# Minibinder design against a GrdX family protein

The target is a GrdX family protein from *Aminiphilus*, possibly a single domain of it. Its binding site combines a helix bearing both acidic and hydrophobic side chains with a neighbouring loop rich in aromatics.

Target sequence: MTVDVVLITNNARIVGHVSSSRFIEGVAQDVFIAARDLVHQGWRLLTHPLYGNFRPSQQPFRSVLLRKPAISPAPVDMDSLKLLEEALVLHALPRQVPATGSGSGFSSEALEDLAFLDMELMKESLLRDHLWIP

Starting minibinder, 68 residues: SFVEREIEEFAKEFKSPEIAELAKDLFRGIIEDALKENKGLLKGLSKYERGHLSPVRKVVEELEKENQ

All structures and binding outcomes here are computed, and none has been measured. Each trial makes substitutions in the incumbent, the best design so far, and is compared with it.

## The hydrophobic face and its edges

Trial 1, L53F, leaves predicted affinity about level, so the starting design stays. Phenylalanine meets target Glu120 and Leu121 just as leucine does, suggesting that a ring fits here without adding much.

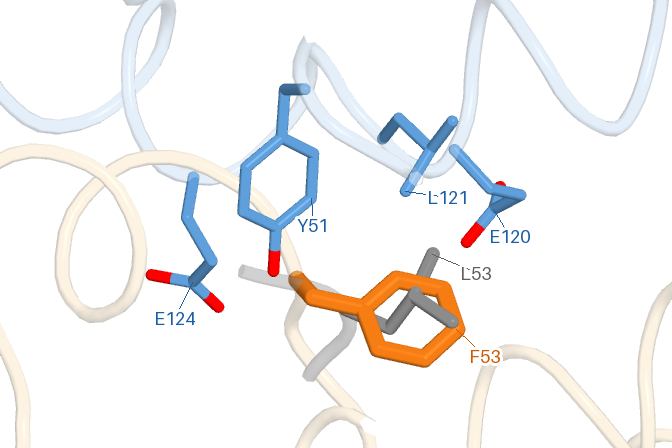
L53F, with the old side chain gray, the new one orange, and target Tyr51, Glu120, Leu121 and Glu124 blue. These views use one predicted model apiece and draw its polar contacts as dashes; some don't hold up in repeat predictions, and the text doesn't count them.

Trial 2, L22R, is a predicted loss. In the binder's second helix, arginine keeps leucine's contact with target Phe54 and adds a hydrogen bond to the backbone of target Gln58. However, binder Phe10 and Ala23 both leave target Leu117, which may cost more than the bond returns.

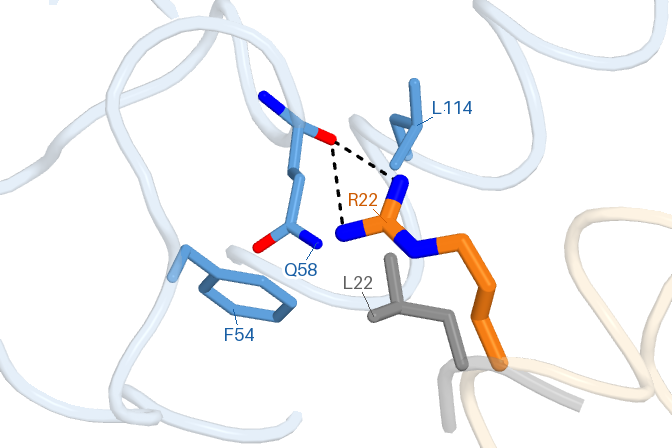
L22R beside target Phe54, Gln58 and Leu114.

With F14Y, trial 3 comes out far behind in the prediction. Binder Phe14, in the loop after the first helix, lies against target Asp113, Phe116 and Leu117. The variant cannot be placed reliably, perhaps because this snug site has no room for a hydroxyl.

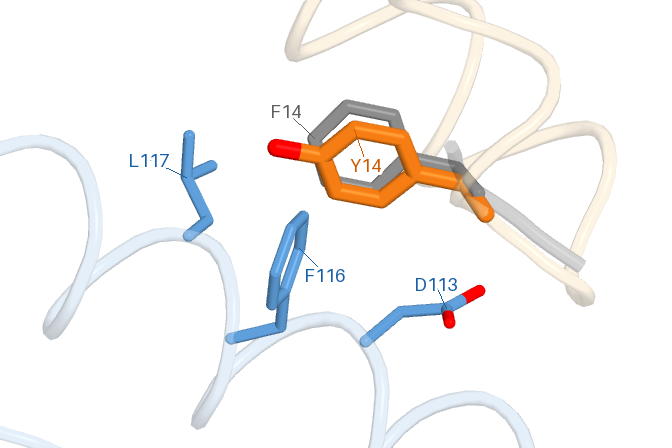
F14Y with target Asp113, Phe116 and Leu117.

## The binder's loops and nearby helices

In trial 4, S16Y/E49M, the modelled interaction gets much weaker. Binder Ser16 sits against target Ala110 and bonds through its backbone to target Asp113, while binder Glu49 has no lasting partner. No dependable arrangement emerges for the variant. Crowding by tyrosine is plausible, but neither substitution is tested alone.

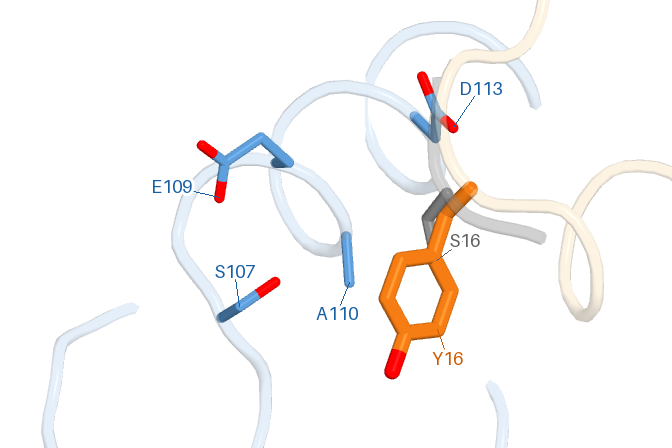
S16Y near target Ser107, Glu109, Ala110 and Asp113.

Trial 5, Y48L/E49R, gives a predicted gain and becomes the incumbent. Leucine keeps tyrosine's contacts with target Leu45, Thr47, His48 and Leu83 and adds Leu46. The backbone hydrogen bond to target His48 passes to binder Arg49, which also pairs with the backbone of target Leu46 and forms a salt bridge with target Asp129. Engaging an idle position may outweigh repulsion from nearby target Arg128, though either substitution could be responsible.

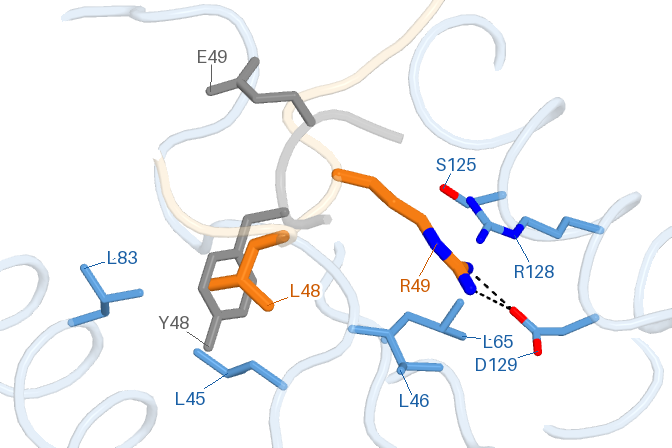
Y48L/E49R among target Leu45, Leu46, Leu83, Ser125, Arg128 and Asp129.

Predicted affinity for I19L/R49F, trial 6, is much lower. Binder Ile19, in the second helix, fits against target Ala110, Asp113 and Leu114, and leucine branches differently. Phenylalanine cannot reproduce the salt bridge of binder Arg49. Either change could matter, and the variant's placement is too uncertain to tell.

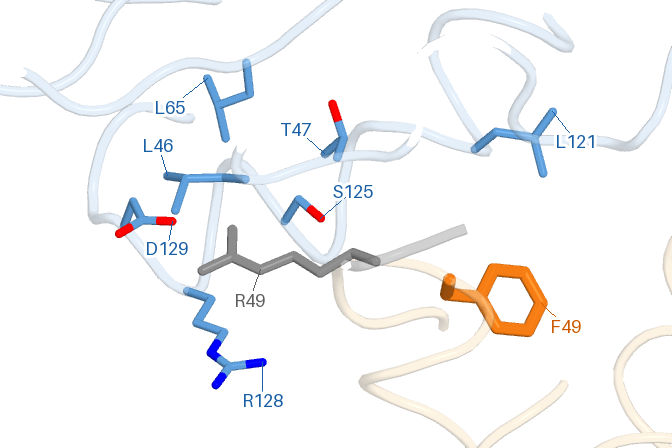
R49F laid onto the earlier pose, near target Leu46, Thr47, Arg128 and Asp129.

Trial 7, L48K/G51V, comes out behind in the prediction. Valine rests on target Leu121, which glycine only grazes, but lysine gives up leucine's contacts with target Leu45 through His48 and Leu83, and the binder shifts. A charge probably suits that largely nonpolar patch poorly, although valine may also strain the loop.

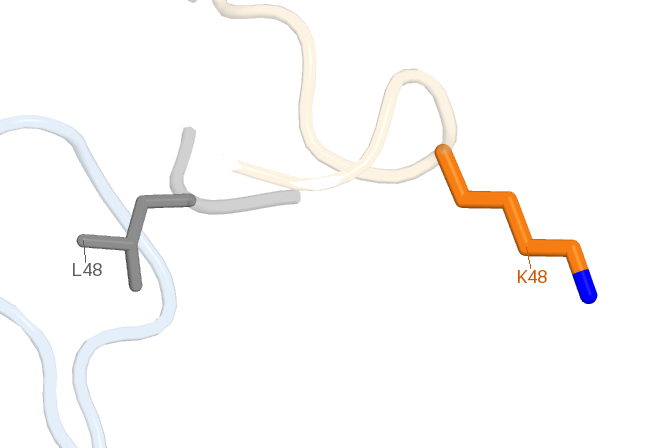
L48K, with the old binder laid onto the new pose.

L22M, in trial 8, makes no appreciable difference to the prediction and is not kept. Methionine covers target Phe54 as leucine does, so a flexible nonpolar side chain seems to serve equally well.

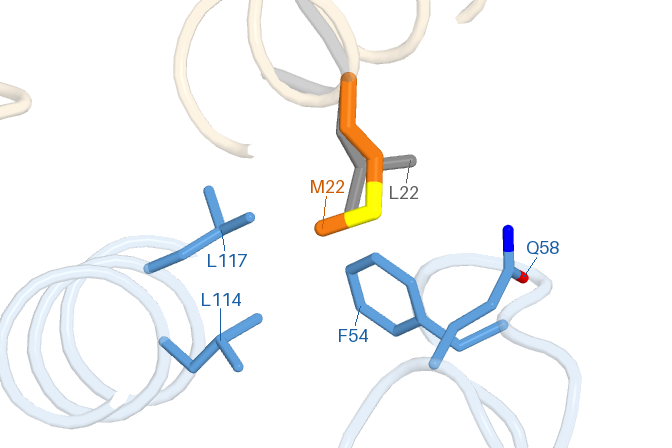
L22M beside target Phe54, Gln58, Leu114 and Leu117.

Trial 9, F14E/S54R, brings a large predicted loss. Glutamate puts a negative charge where the binder's ring meets target Phe116, Leu117 and the acidic Asp113. Binder Ser54, in the third helix, only brushes target Glu124. Losing the ring is the likelier cause given trial 3, but the pair yields no trustworthy structure to check.

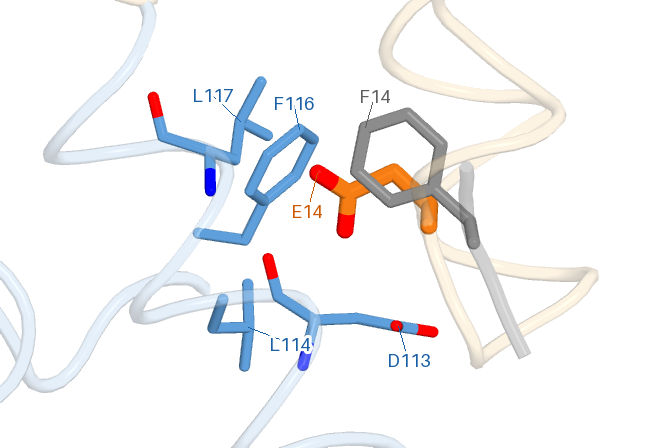
F14E laid onto the earlier pose, with target Asp113, Leu114, Phe116 and Leu117.

With R50E/L53K in trial 10, the modelled interaction gets far weaker. In the incumbent, Arg50 hydrogen-bonds to target His48 and Gly52, and binder Leu53 leans on target Glu120 and Leu121. The variant has no well-defined placement. Reversing one charge and introducing another at a nonpolar contact could each contribute.

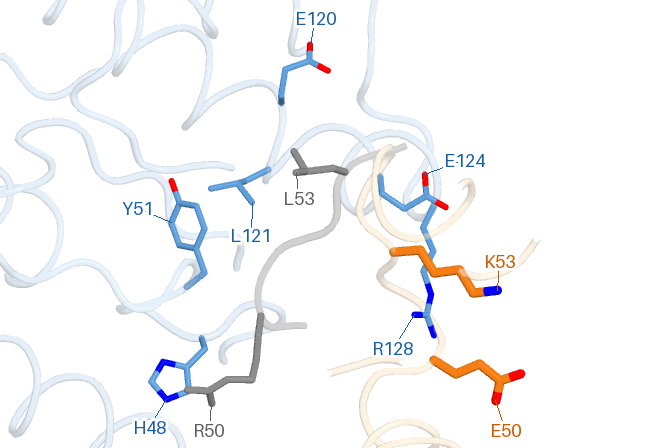
R50E/L53K laid onto the earlier pose, near target His48, Tyr51, Glu120 and Leu121.

Trial 11 makes F10I, and predicted affinity is much lower. From the binder's first helix, phenylalanine reaches target Leu117, whereas the shorter isoleucine holds no consistent contact. Reach therefore seems to matter as well as hydrophobicity. New contacts from binder Leu26 to target Phe54 and from binder Arg57 to target Glu124 do not compensate.

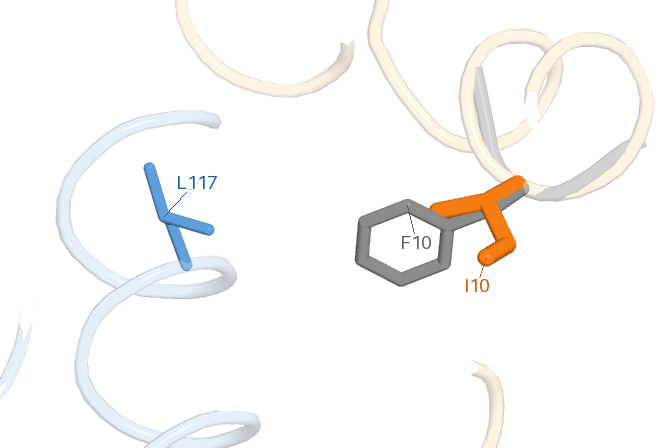
F10I next to target Leu117.

## Around target Tyr51, Phe54 and Leu121

Trial 12, G29K/G51P, comes out ahead in the prediction, and both substitutions carry forward. Proline settles against target Tyr51, which glycine merely skims, and the backbone of binder Arg50 gains a hydrogen bond to the same residue. Lysine, replacing an unengaged glycine in the second helix, just reaches target Asn53. Proline may stiffen the loop and lysine may steady the helix, but their effects cannot be separated.

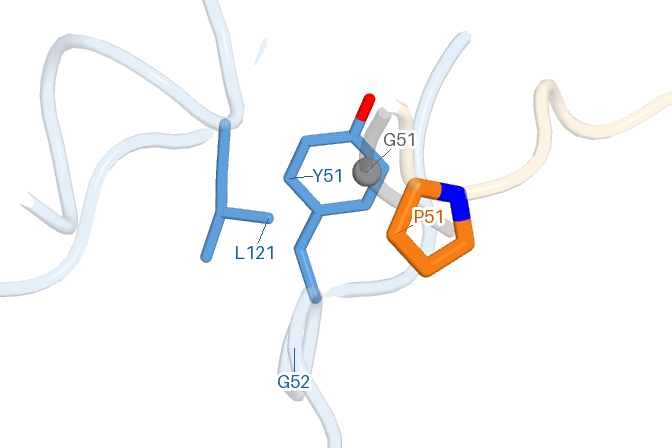
G51P with target Tyr51, Gly52 and Leu121.

R50Y/L53I, trial 13, is a large predicted loss. Tyrosine meets target Gly52 and hydrogen-bonds to target Asn53, replacing the backbone bond to target Tyr51. Isoleucine abandons target Glu120 and Leu121 for a faint touch on Glu124. The binder shifts, and its Leu48 loses target Leu45 and His48. Either substitution may pull the loop out of register.

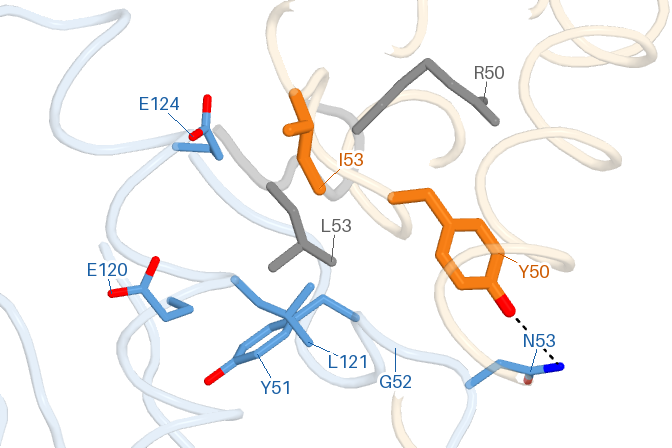
R50Y/L53I among target Tyr51, Gly52, Asn53, Glu120, Leu121 and Glu124.

In trial 14, L26E weakens the modelled interaction. From the binder's second helix, leucine bridges the target's loop (Gly52, Phe54) and helix (Leu117, Leu121). Glutamate stays with the loop and bonds to the backbone of target Asn53, but loses both leucines. Hydrogen bonds from binder Arg50 and Ser54 also disappear. The nonpolar bridge appears to be worth more than the new bond.

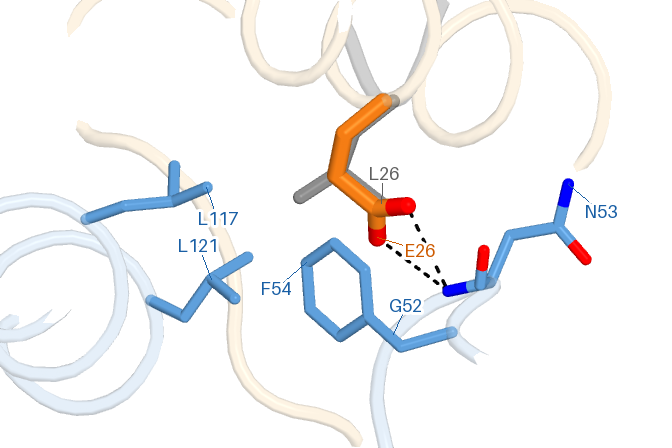
L26E with target Gly52, Asn53, Phe54, Leu117 and Leu121.

Trial 15, L22E/P51S, falls far behind in the prediction. Glutamate loses target Phe54 and serine loses target Tyr51, while binder Leu26, Leu48 and Arg49 also shed contacts. Both target rings probably prefer nonpolar partners, although each substitution's share is unknown.

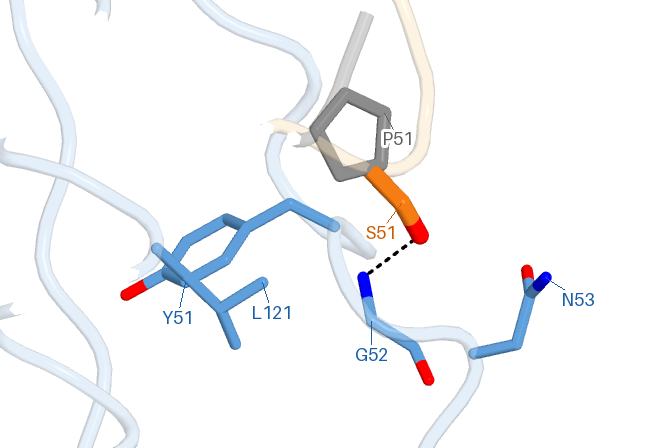
P51S near target Tyr51, Gly52, Asn53 and Leu121.

With I30N in trial 16, predicted affinity is higher, and the substitution is kept. In the binder's second helix, both side chains only graze target Leu121, so local contacts do not explain the result. Elsewhere, binder Phe10 gains target Phe116 and Glu120. Binder Arg49 leaves target Leu46, moves away from the like charge of target Arg67 and forms a salt bridge with target Glu124. The effect may be indirect.

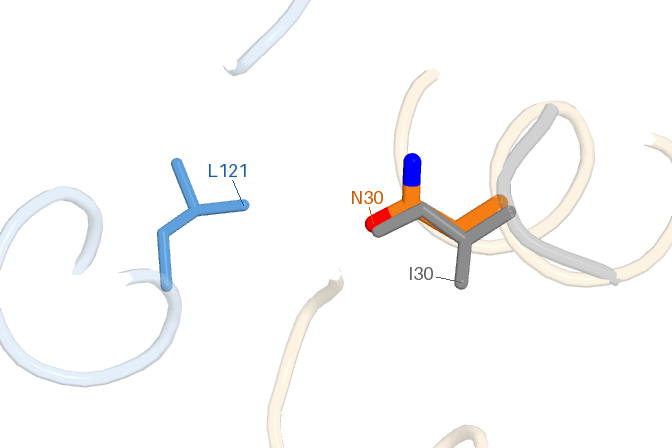
I30N beside target Leu121.

## The whole interface

The best design overall carries G29K/I30N/Y48L/E49R/G51P. It comes out far ahead of the start in the prediction, and its interface is modelled with confidence.

Final sequence: SFVEREIEEFAKEFKSPEIAELAKDLFRKNIEDALKENKGLLKGLSKLRRPHLSPVRKVVEELEKENQ

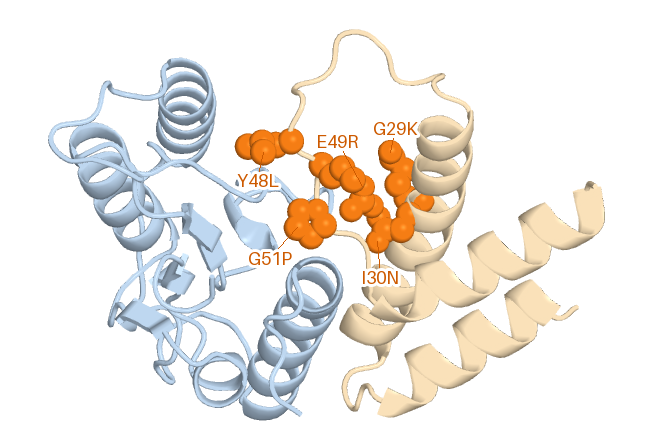
The final complex, with the target pale blue, the binder pale orange, and side chains that differ from the start as orange spheres.

The predictions favor a nonpolar binder surface spanning the target's helix and loop. Opposite target Phe116 and Leu117, they prefer phenylalanine at binder positions 10 and 14, where even conservative substitutions bring large predicted losses. Binder Leu26 links the two halves of the site. Binder position 22 takes leucine or methionine against target Phe54, and position 53 takes leucine or phenylalanine against target Leu121.

Paired substitutions give less certain support to binder Leu48 on the patch around target Leu45, binder Arg49 within reach of an acidic partner, and binder Pro51 against target Tyr51. The same caution applies to adopting binder Lys29 and keeping binder Ser16, Ile19 and Arg50. Asparagine is favored over isoleucine at the binder's peripheral position 30.

The main things to avoid, by these predictions, are charges at the nonpolar contacts, changes to the two anchoring phenylalanines, and hydrogen bonds gained at the expense of hydrophobic packing.